Q: What surface of fungal cofilin does this nanobody cover? The sequences, each numbered sequentially, are these.

Cofilin, the target: MKTIVVEKSGSEADYSVFEQLLPEQEPRYAVYDFEYDSGEGKRKKICFYSWSPDDAPTRAKMVYASSKSDFRNSLGGSIHAEIQGTDRAEIDYDTVLAKVSKGTAGR

Starting binder: QVQLVESGGGLVQPGGSLRLSCAASGSSIRNKPMGWYRQAPGKQRELVAHIFGADYTNYADSVKGRFTISRDNAKNTVYLQMNSLKPEDTAVYYCNEAKAWIFDGPRPVGALPGSWGQGTQVTVSS

Folding the sequences together gives this model.
Amino acid sequence: MKTIVVEKSGSEADYSVFEQLLPEQEPRYAVYDFEYDSGEGKRKKICFYSWSPDDAPTRAKMVYASSKSDFRNSLGGSIHAEIQGTDRAEIDYDTVLAKVSKGTAGR
Amino acid sequence: QVQLVESGGGLVQPGGSLRLSCAASGSSIRNKPMGWYRQAPGKQRELVAHIFGADYTNYADSVKGRFTISRDNAKNTVYLQMNSLKPEDTAVYYCNEAKAWIFDGPRPVGALPGSWGQGTQVTVSS
Repeated sequence: MKTIVVEKSGSEADYSVFEQLLPEQEPRYAVYDFEYDSGEGKRKKICFYSWSPDDAPTRAKMVYASSKSDFRNSLGGSIHAEIQGTDRAEIDYDTVLAKVSKGTAGR
Repeated sequence: QVQLVESGGGLVQPGGSLRLSCAASGSSIRNKPMGWYRQAPGKQRELVAHIFGADYTNYADSVKGRFTISRDNAKNTVYLQMNSLKPEDTAVYYCNEAKAWIFDGPRPVGALPGSWGQGTQVTVSS
């Protein structure tokens, strides 16, 4: 009898750990060095996240929204993509992968 | 895969200075999130300083004003200049290329570490 092993790719498994660090009830900013396989080799895109979950306190979300641009700019010009998230679907691996790979789709 | 080698540690008197280096090979660290951590005996490894992009730096409160993190992209190297050293700075210092940083406002509250170096010992003693 063969052992059934559910195997995510290394990049997707690493991303899942990152997702779990974002709380359900508090806003956060985050930076993730998103790695994916383009078929011609690994590529990395530095993504900035504005995590503003629906269940976070309204005042906290307002502070994060008003502070976002200044904070992102303080990180300098190394960010390749910005991800807005209010729920897990908006930040899941496949959603972010599609966004970061669109600007480099075969070009 | 990046490989990180720390150097520059040693024995120094209180009030002294050291400059740590973290040489990276196998991959470029240009604009990558990099950090220095330290671990004293019996304690958890703690973030000391980190650098992201060209200009973003942040420091633990215990070292702010005394330590400076910098990067030389041409040498693929990150530095930690440590001034006004105190006995409580005694630890093994580790360089890390982070996979992720998480912030509560401007304050880093979490990180996913990536590759680690082997560390360099810093001892501050009379």

A: It covers a strand running from cofilin's Arg28 to Asp33, flanked by helices bearing Phe18 and Leu21 on one side and Phe71 and Leu75 on the other. The binder's CDR3 pairs with that strand, backbone to backbone. All structures and binding changes here come from computation, not measurement. Each mutant is built on the template, the best binder so far, and replaces it only if predicted to be better.

Q: In CDR2, Tyr56 rests on target Phe71 and Leu75, while CDR3's Gly110 has no steady contact. Briefly, what do Tyr56→Phe and Gly110→Ala do to predicted binding?

A: They improve it, giving a new template. Phe56 keeps both contacts and adds target Ser74, while Ala110 makes no steady contact. Shedding the hydroxyl may suit this greasy patch, but neither swap is isolated.

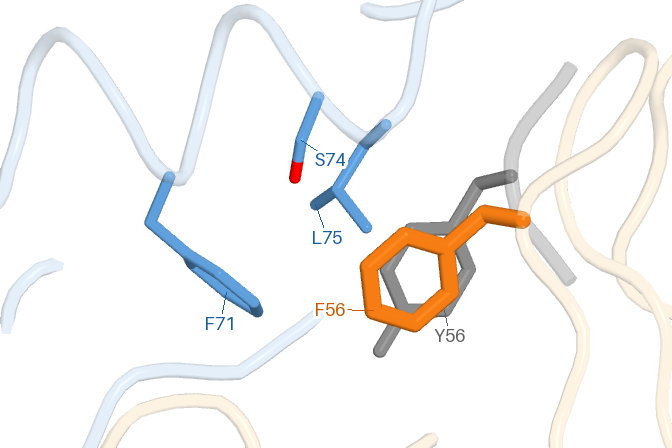
Tyr56→Phe beside target Phe71, Ser74 and Leu75, with the old side chain gray, the new one orange and target residues blue. Only one of the repeated predictions is pictured each time, with dashes for its possible hydrogen bonds; the text follows the consensus of the predictions, so the two can differ.

Q: CDR1's Pro33 has no steady contact, and Phe56 lies against target Phe71, Ser74 and Leu75. How do Pro33→Gln and Phe56→His change predicted affinity?

A: They leave it about the same. Gln33 reaches target Val31, and His56 trades Phe71 packing for a hydrogen bond to Ser74's backbone. Gains and losses may cancel.

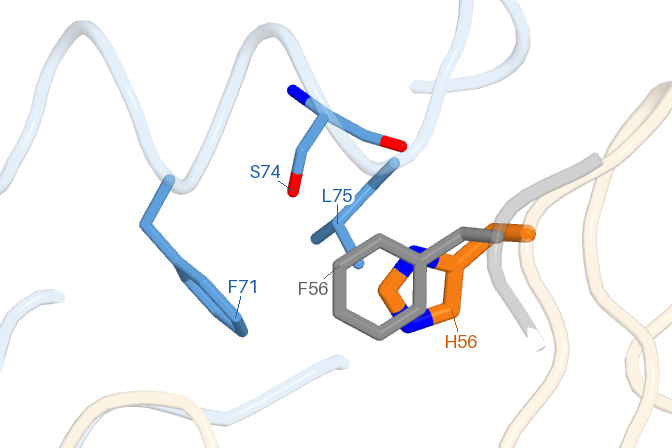
Phe56→His with target Phe71, Ser74 and Leu75.

Q: CDR3's Trp101 pairs with target Val31 through the backbone. What is the modelled effect of Trp101→Leu on binding?

A: Positive, and this becomes the template. Leu101 keeps the pairing and also packs against Val31, while binder Lys99 gains a salt bridge to target Asp14. The smaller side chain probably fits better against the strand.

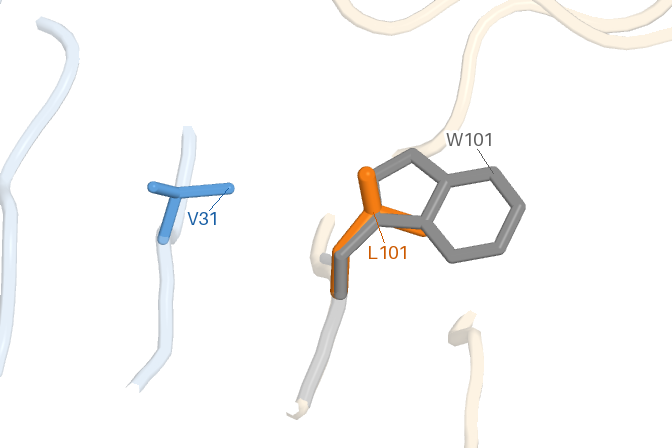
Trp101→Leu with target Val31.

Q: Phe103 pairs with target Tyr29 and nestles against Tyr29 and Phe71. Pro106 also touches Phe71. What do Phe103→Gly and Pro106→Leu do to predicted binding?

A: They impair it. Gly103 keeps only the backbone pairing, Leu106 has no steady contact, and the binder shifts position. Losing an aromatic ring and a rigid proline together may loosen the loop.

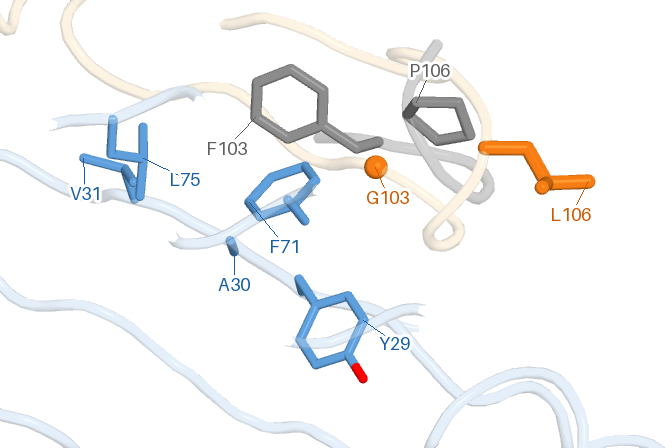
Phe103→Gly and Pro106→Leu near target Tyr29 and Phe71.

Q: How does Phe103→Val alone, against those same two target rings, change expected affinity?

A: It probably lowers it. Valine still touches Tyr29 and Phe71 but presumably fills the space less fully. Binder Lys99 also loses its bridge to target Asp14.

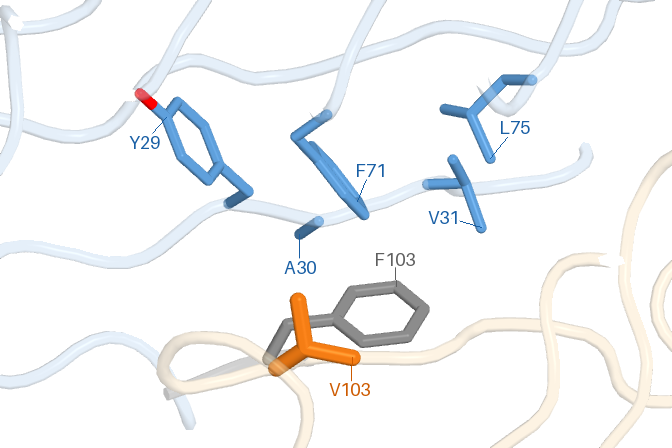
Phe103→Val with target Tyr29 and Phe71.

Q: Lys99 bridges to target Asp14 and pairs with Asp33's backbone. What is the predicted effect on binding of Lys99→Ile with Phe103→Asp, at the aromatic patch?

A: Strongly negative. Ile99 touches target Tyr32 but cannot form the salt bridge, and Asp103 puts a charge against Tyr29 and Phe71. The loop's hydrogen bonds to target Tyr64 also disappear. Both swaps could contribute.

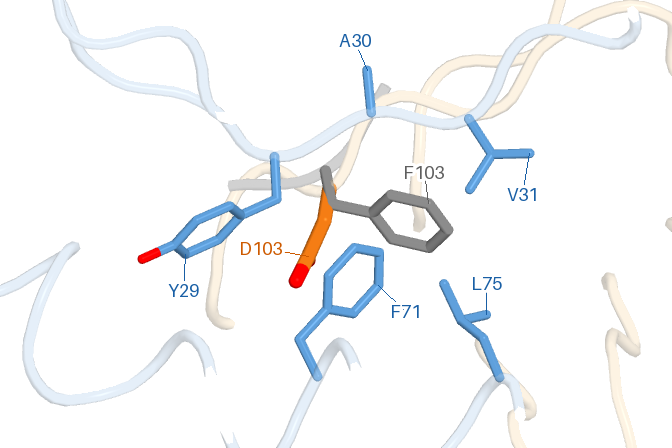
Phe103→Asp with target Tyr29 and Phe71.

Q: What does Phe103→Leu, again beside target Tyr29 and Phe71, do to modelled binding?

A: It impairs it. Leucine retains both contacts, though binder Phe52 loses target Ile46 and Ile79. Being hydrophobic seems insufficient here, and a flat ring may matter.

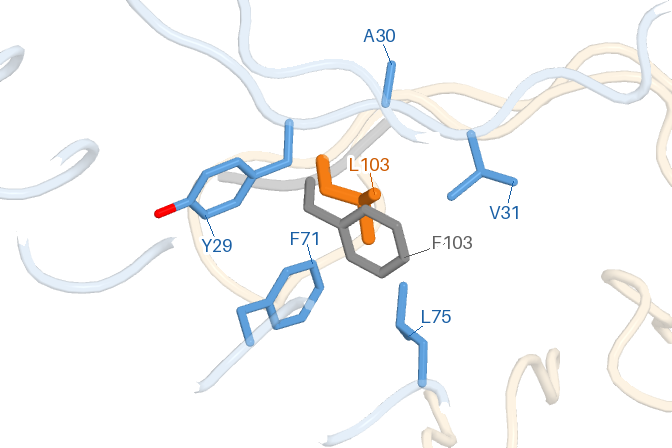
Phe103→Leu with target Tyr29 and Phe71.

Q: CDR2's Gly53 grazes target Leu75, and Leu101 sits on Val31. How do Gly53→Pro and Leu101→Lys change predicted affinity?

A: They lower it sharply. Pro53 touches target Gly77, but Lys101 and binder Phe52 both lack packing on Val31. A charge may suit that nonpolar spot poorly, or proline may distort CDR2.

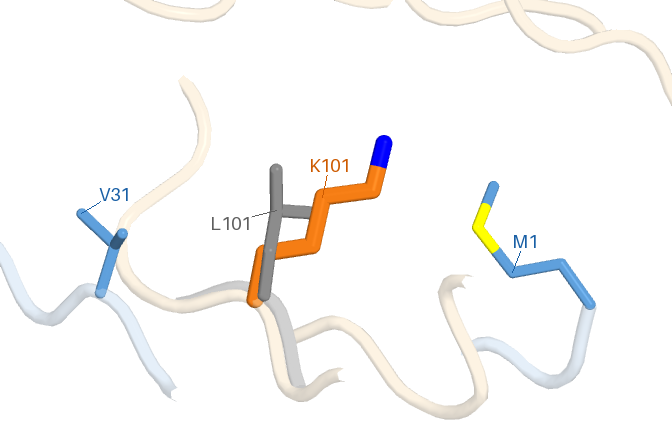
Leu101→Lys with target Met1 and Val31.

Q: Asp104 leans on target Arg28 and hydrogen-bonds to Tyr64. What is the computed effect on binding of Asp104→Thr with Leu101→Val, beside target Val31?

A: Negative. Val101 keeps just the backbone pairing, and Thr104 only brushes Arg28 and Tyr64. Each may lack the reach of the residue it replaces.

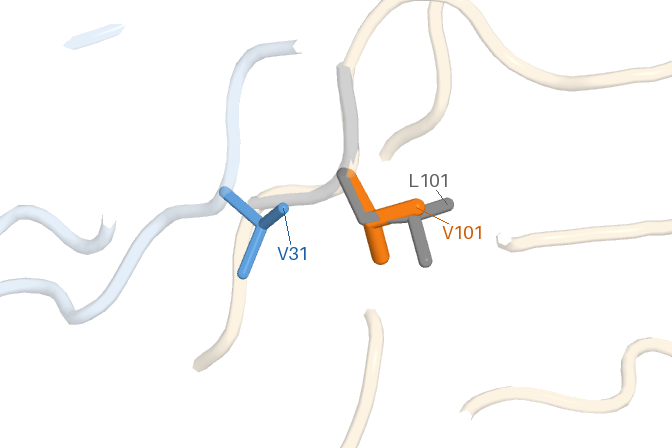
Leu101→Val with target Val31.

Q: Gly105's backbone hydrogen-bonds to target Tyr64. What do Gly105→Leu and Leu101→Phe, over target Val31, do to predicted binding?

A: They impair it. Phe101 keeps the Val31 contacts, and Leu105 adds packing on target Tyr29, Tyr64 and Phe71, while binder Pro106 loses Phe71. The contacts don't readily explain the decline.

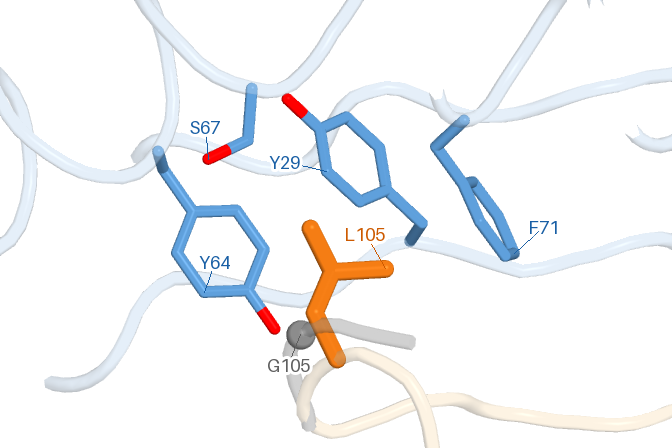
Gly105→Leu with target Tyr29, Tyr64, Ser67 and Phe71.

Q: How does Phe103→Asp by itself, next to target Tyr29 and Phe71, change modelled affinity?

A: It lowers it. Asp103 loses the Tyr29 packing, and burying its charge is probably costly. The drop is smaller than with Lys99→Ile included, suggesting that swap adds harm of its own.

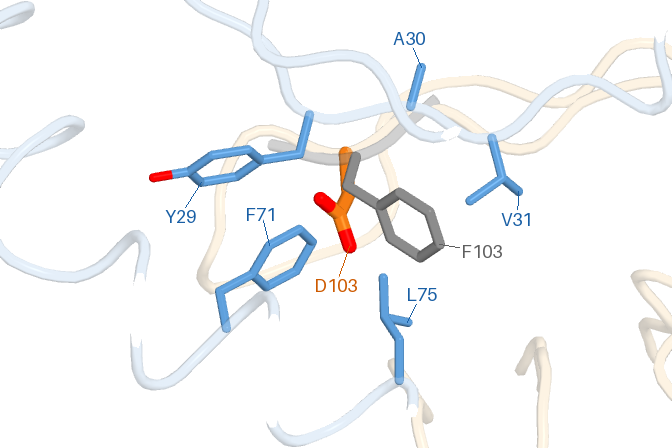
Phe103→Asp with target Tyr29 and Phe71.

Q: Leu112 skims target Asp14, Val17, Phe18 and Tyr32. What is the predicted effect on binding of Leu112→Arg with Leu101→Trp, at target Val31?

A: Negative. Arg112 bridges to Asp14 and touches Val17, but Trp101 gives up the Val31 packing. That fits the earlier preference for leucine at 101, though arginine's share is unclear.

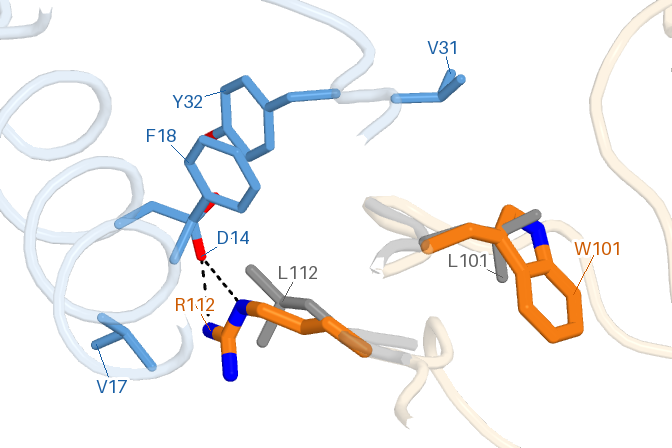
Leu101→Trp and Leu112→Arg with target Asp14, Val17 and Val31.

Q: Pro106 rests on target Phe71. Briefly, what does Pro106→Asp do to expected binding?

A: Very little, so the template stays. Aspartate still touches Phe71, perhaps at an edge where its charge can remain in water.

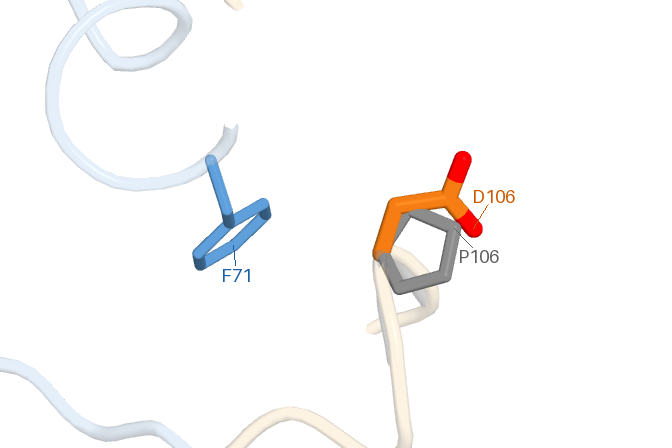
Pro106→Asp with target Phe71.

Q: CDR2's Phe52 covers target Val31, Ile46, Leu75 and Ile79, while Ile102 meets Phe18, Leu21, Leu22 and Arg28. How do Phe52→Met and Ile102→Gln change predicted affinity?

A: They leave it roughly unchanged. Met52 keeps only Val31 and Leu75. Gln102 exchanges Arg28 for Ala30 and hydrogen-bonds to Phe18's backbone, which may compensate.

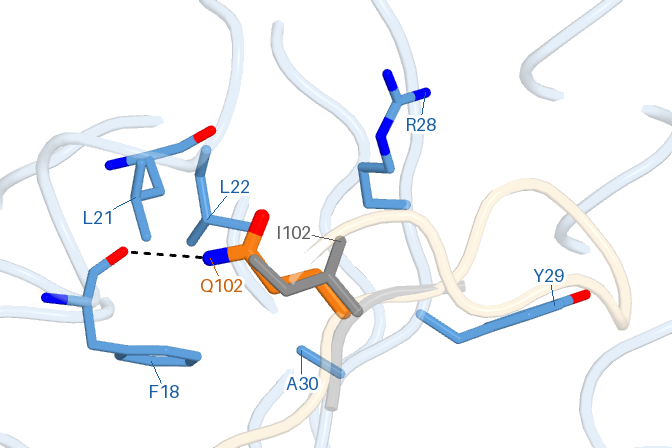
Ile102→Gln with target Phe18, Leu21, Leu22 and Ala30.

Q: Lys99 holds the salt bridge to target Asp14. What is the modelled effect of Lys99→Gly on binding?

A: Negative. Backbone pairing with target Asp33 survives, but the bridge goes, as does one between binder Glu97 and target Lys44. Lost charge pairing and added flexibility are both plausible causes.

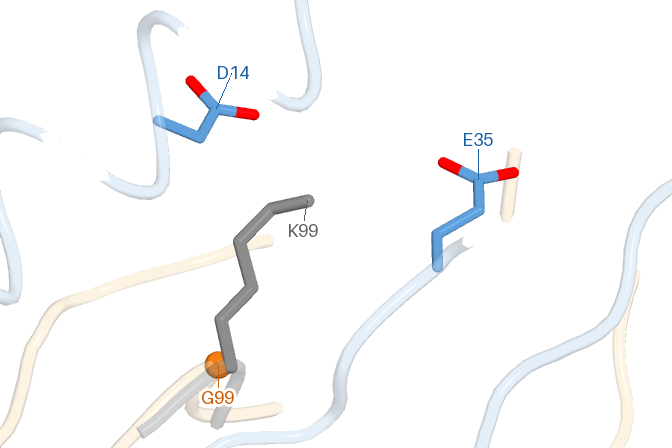
Lys99→Gly with target Asp14 and Glu35.

Q: Ile102 lies against the target's Phe18 and Leu21 patch, and Phe103 against Tyr29 and Phe71. What do Ile102→Asn and Phe103→Ile do to predicted binding?

A: They impair it severely. Ile103 keeps its contacts, but Asn102 hardly touches its surroundings, and binder Asp104 loses its hydrogen bond to target Tyr64. Both sides of the strand probably lose grip.

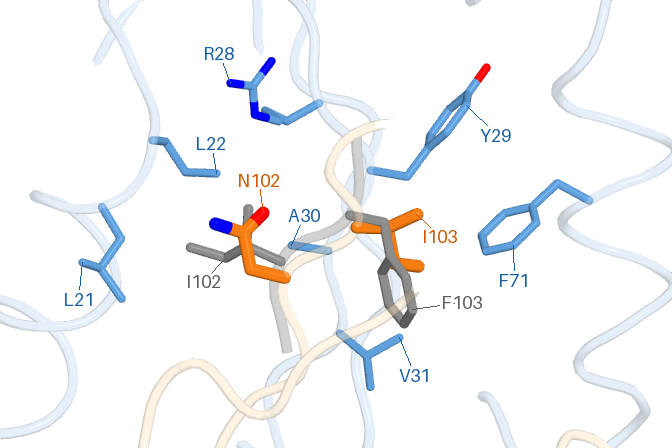
Ile102→Asn and Phe103→Ile with target Leu21, Arg28, Tyr29 and Phe71.

Q: CDR2's Ala54 just brushes target Leu75, and Ile102 meets Phe18, Leu21, Leu22 and Arg28. How do Ala54→Asn and Ile102→Val change predicted affinity?

A: They raise it, and both enter the template. Val102 keeps those contacts, while Asn54 has no steady partner. The framework now meets cofilin's N-terminus: binder Tyr37 touches Val5, Leu47 touches Thr3, and Glu46 bridges to Lys2. These distant contacts may account for the gain, but their link to either swap is unclear.

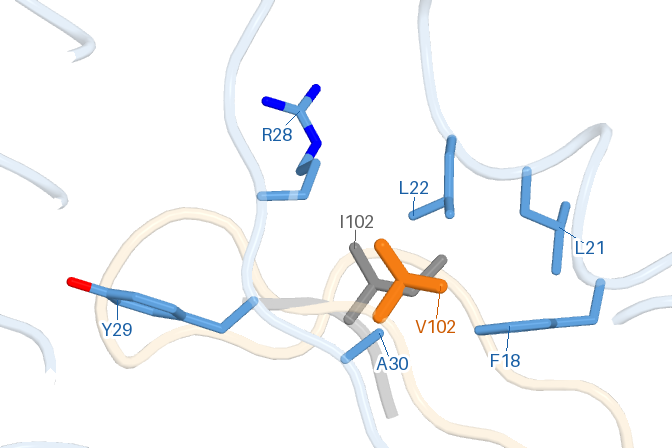
Ile102→Val with target Phe18, Leu21, Leu22 and Arg28.

Q: CDR1's Lys32 forms a salt bridge with target Asp33. What is the computed effect of Lys32→Arg on binding?

A: Neutral, so lysine stays. Arginine keeps the bridge and touches target Ile46, but sits near the positive Lys44, possibly offsetting any benefit.

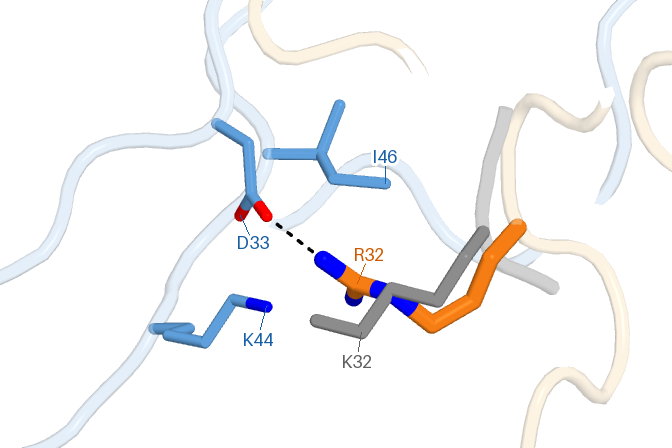
Lys32→Arg with target Asp33, Lys44 and Ile46.

Q: Which design is best overall?

A: The one carrying Ala54→Asn, Tyr56→Phe, Trp101→Leu, Ile102→Val and Gly110→Ala. It is predicted to bind far better than the starting nanobody, with a confidently modelled interface.

Final binder: QVQLVESGGGLVQPGGSLRLSCAASGSSIRNKPMGWYRQAPGKQRELVAHIFGNDFTNYADSVKGRFTISRDNAKNTVYLQMNSLKPEDTAVYYCNEAKALVFDGPRPVAALPGSWGQGTQVTVSS

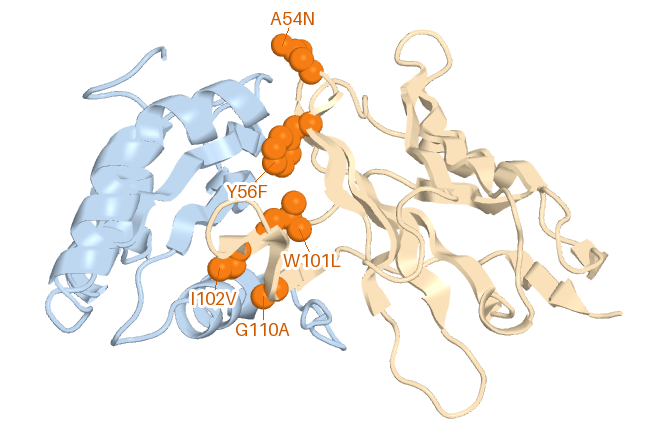
The final complex, with cofilin pale blue, the binder pale orange and the side chains that differ from the start as orange spheres.

Q: What does this target want from a binder?

A: The predictions favor a CDR3 that pairs with cofilin's Tyr29, Val31 and Asp33, with side chains fitted to either side. Binder position 103 does best as phenylalanine against the target's aromatic rings, and 101 as leucine over Val31. Position 102 suits a compact hydrophobic residue near target Phe18 and Leu21, although glutamine is tolerated in one paired mutant.

Around that core, the models favor Lys99 near target Asp14 and Glu35, a positive residue at 32 facing Asp33, and Asp104 and Gly105 bonded to Tyr64. Binder Phe52 and Phe56 cover the greasy surface around target Leu75. In the final model, the framework and binder residues 107 to 113 also hold cofilin's N-terminus.

The predictions argue against aliphatic or charged residues at 103, tryptophan at 101 and removing the side chain at 99. Lysine at 101 and asparagine at 102 also look risky, though each appears only alongside another swap.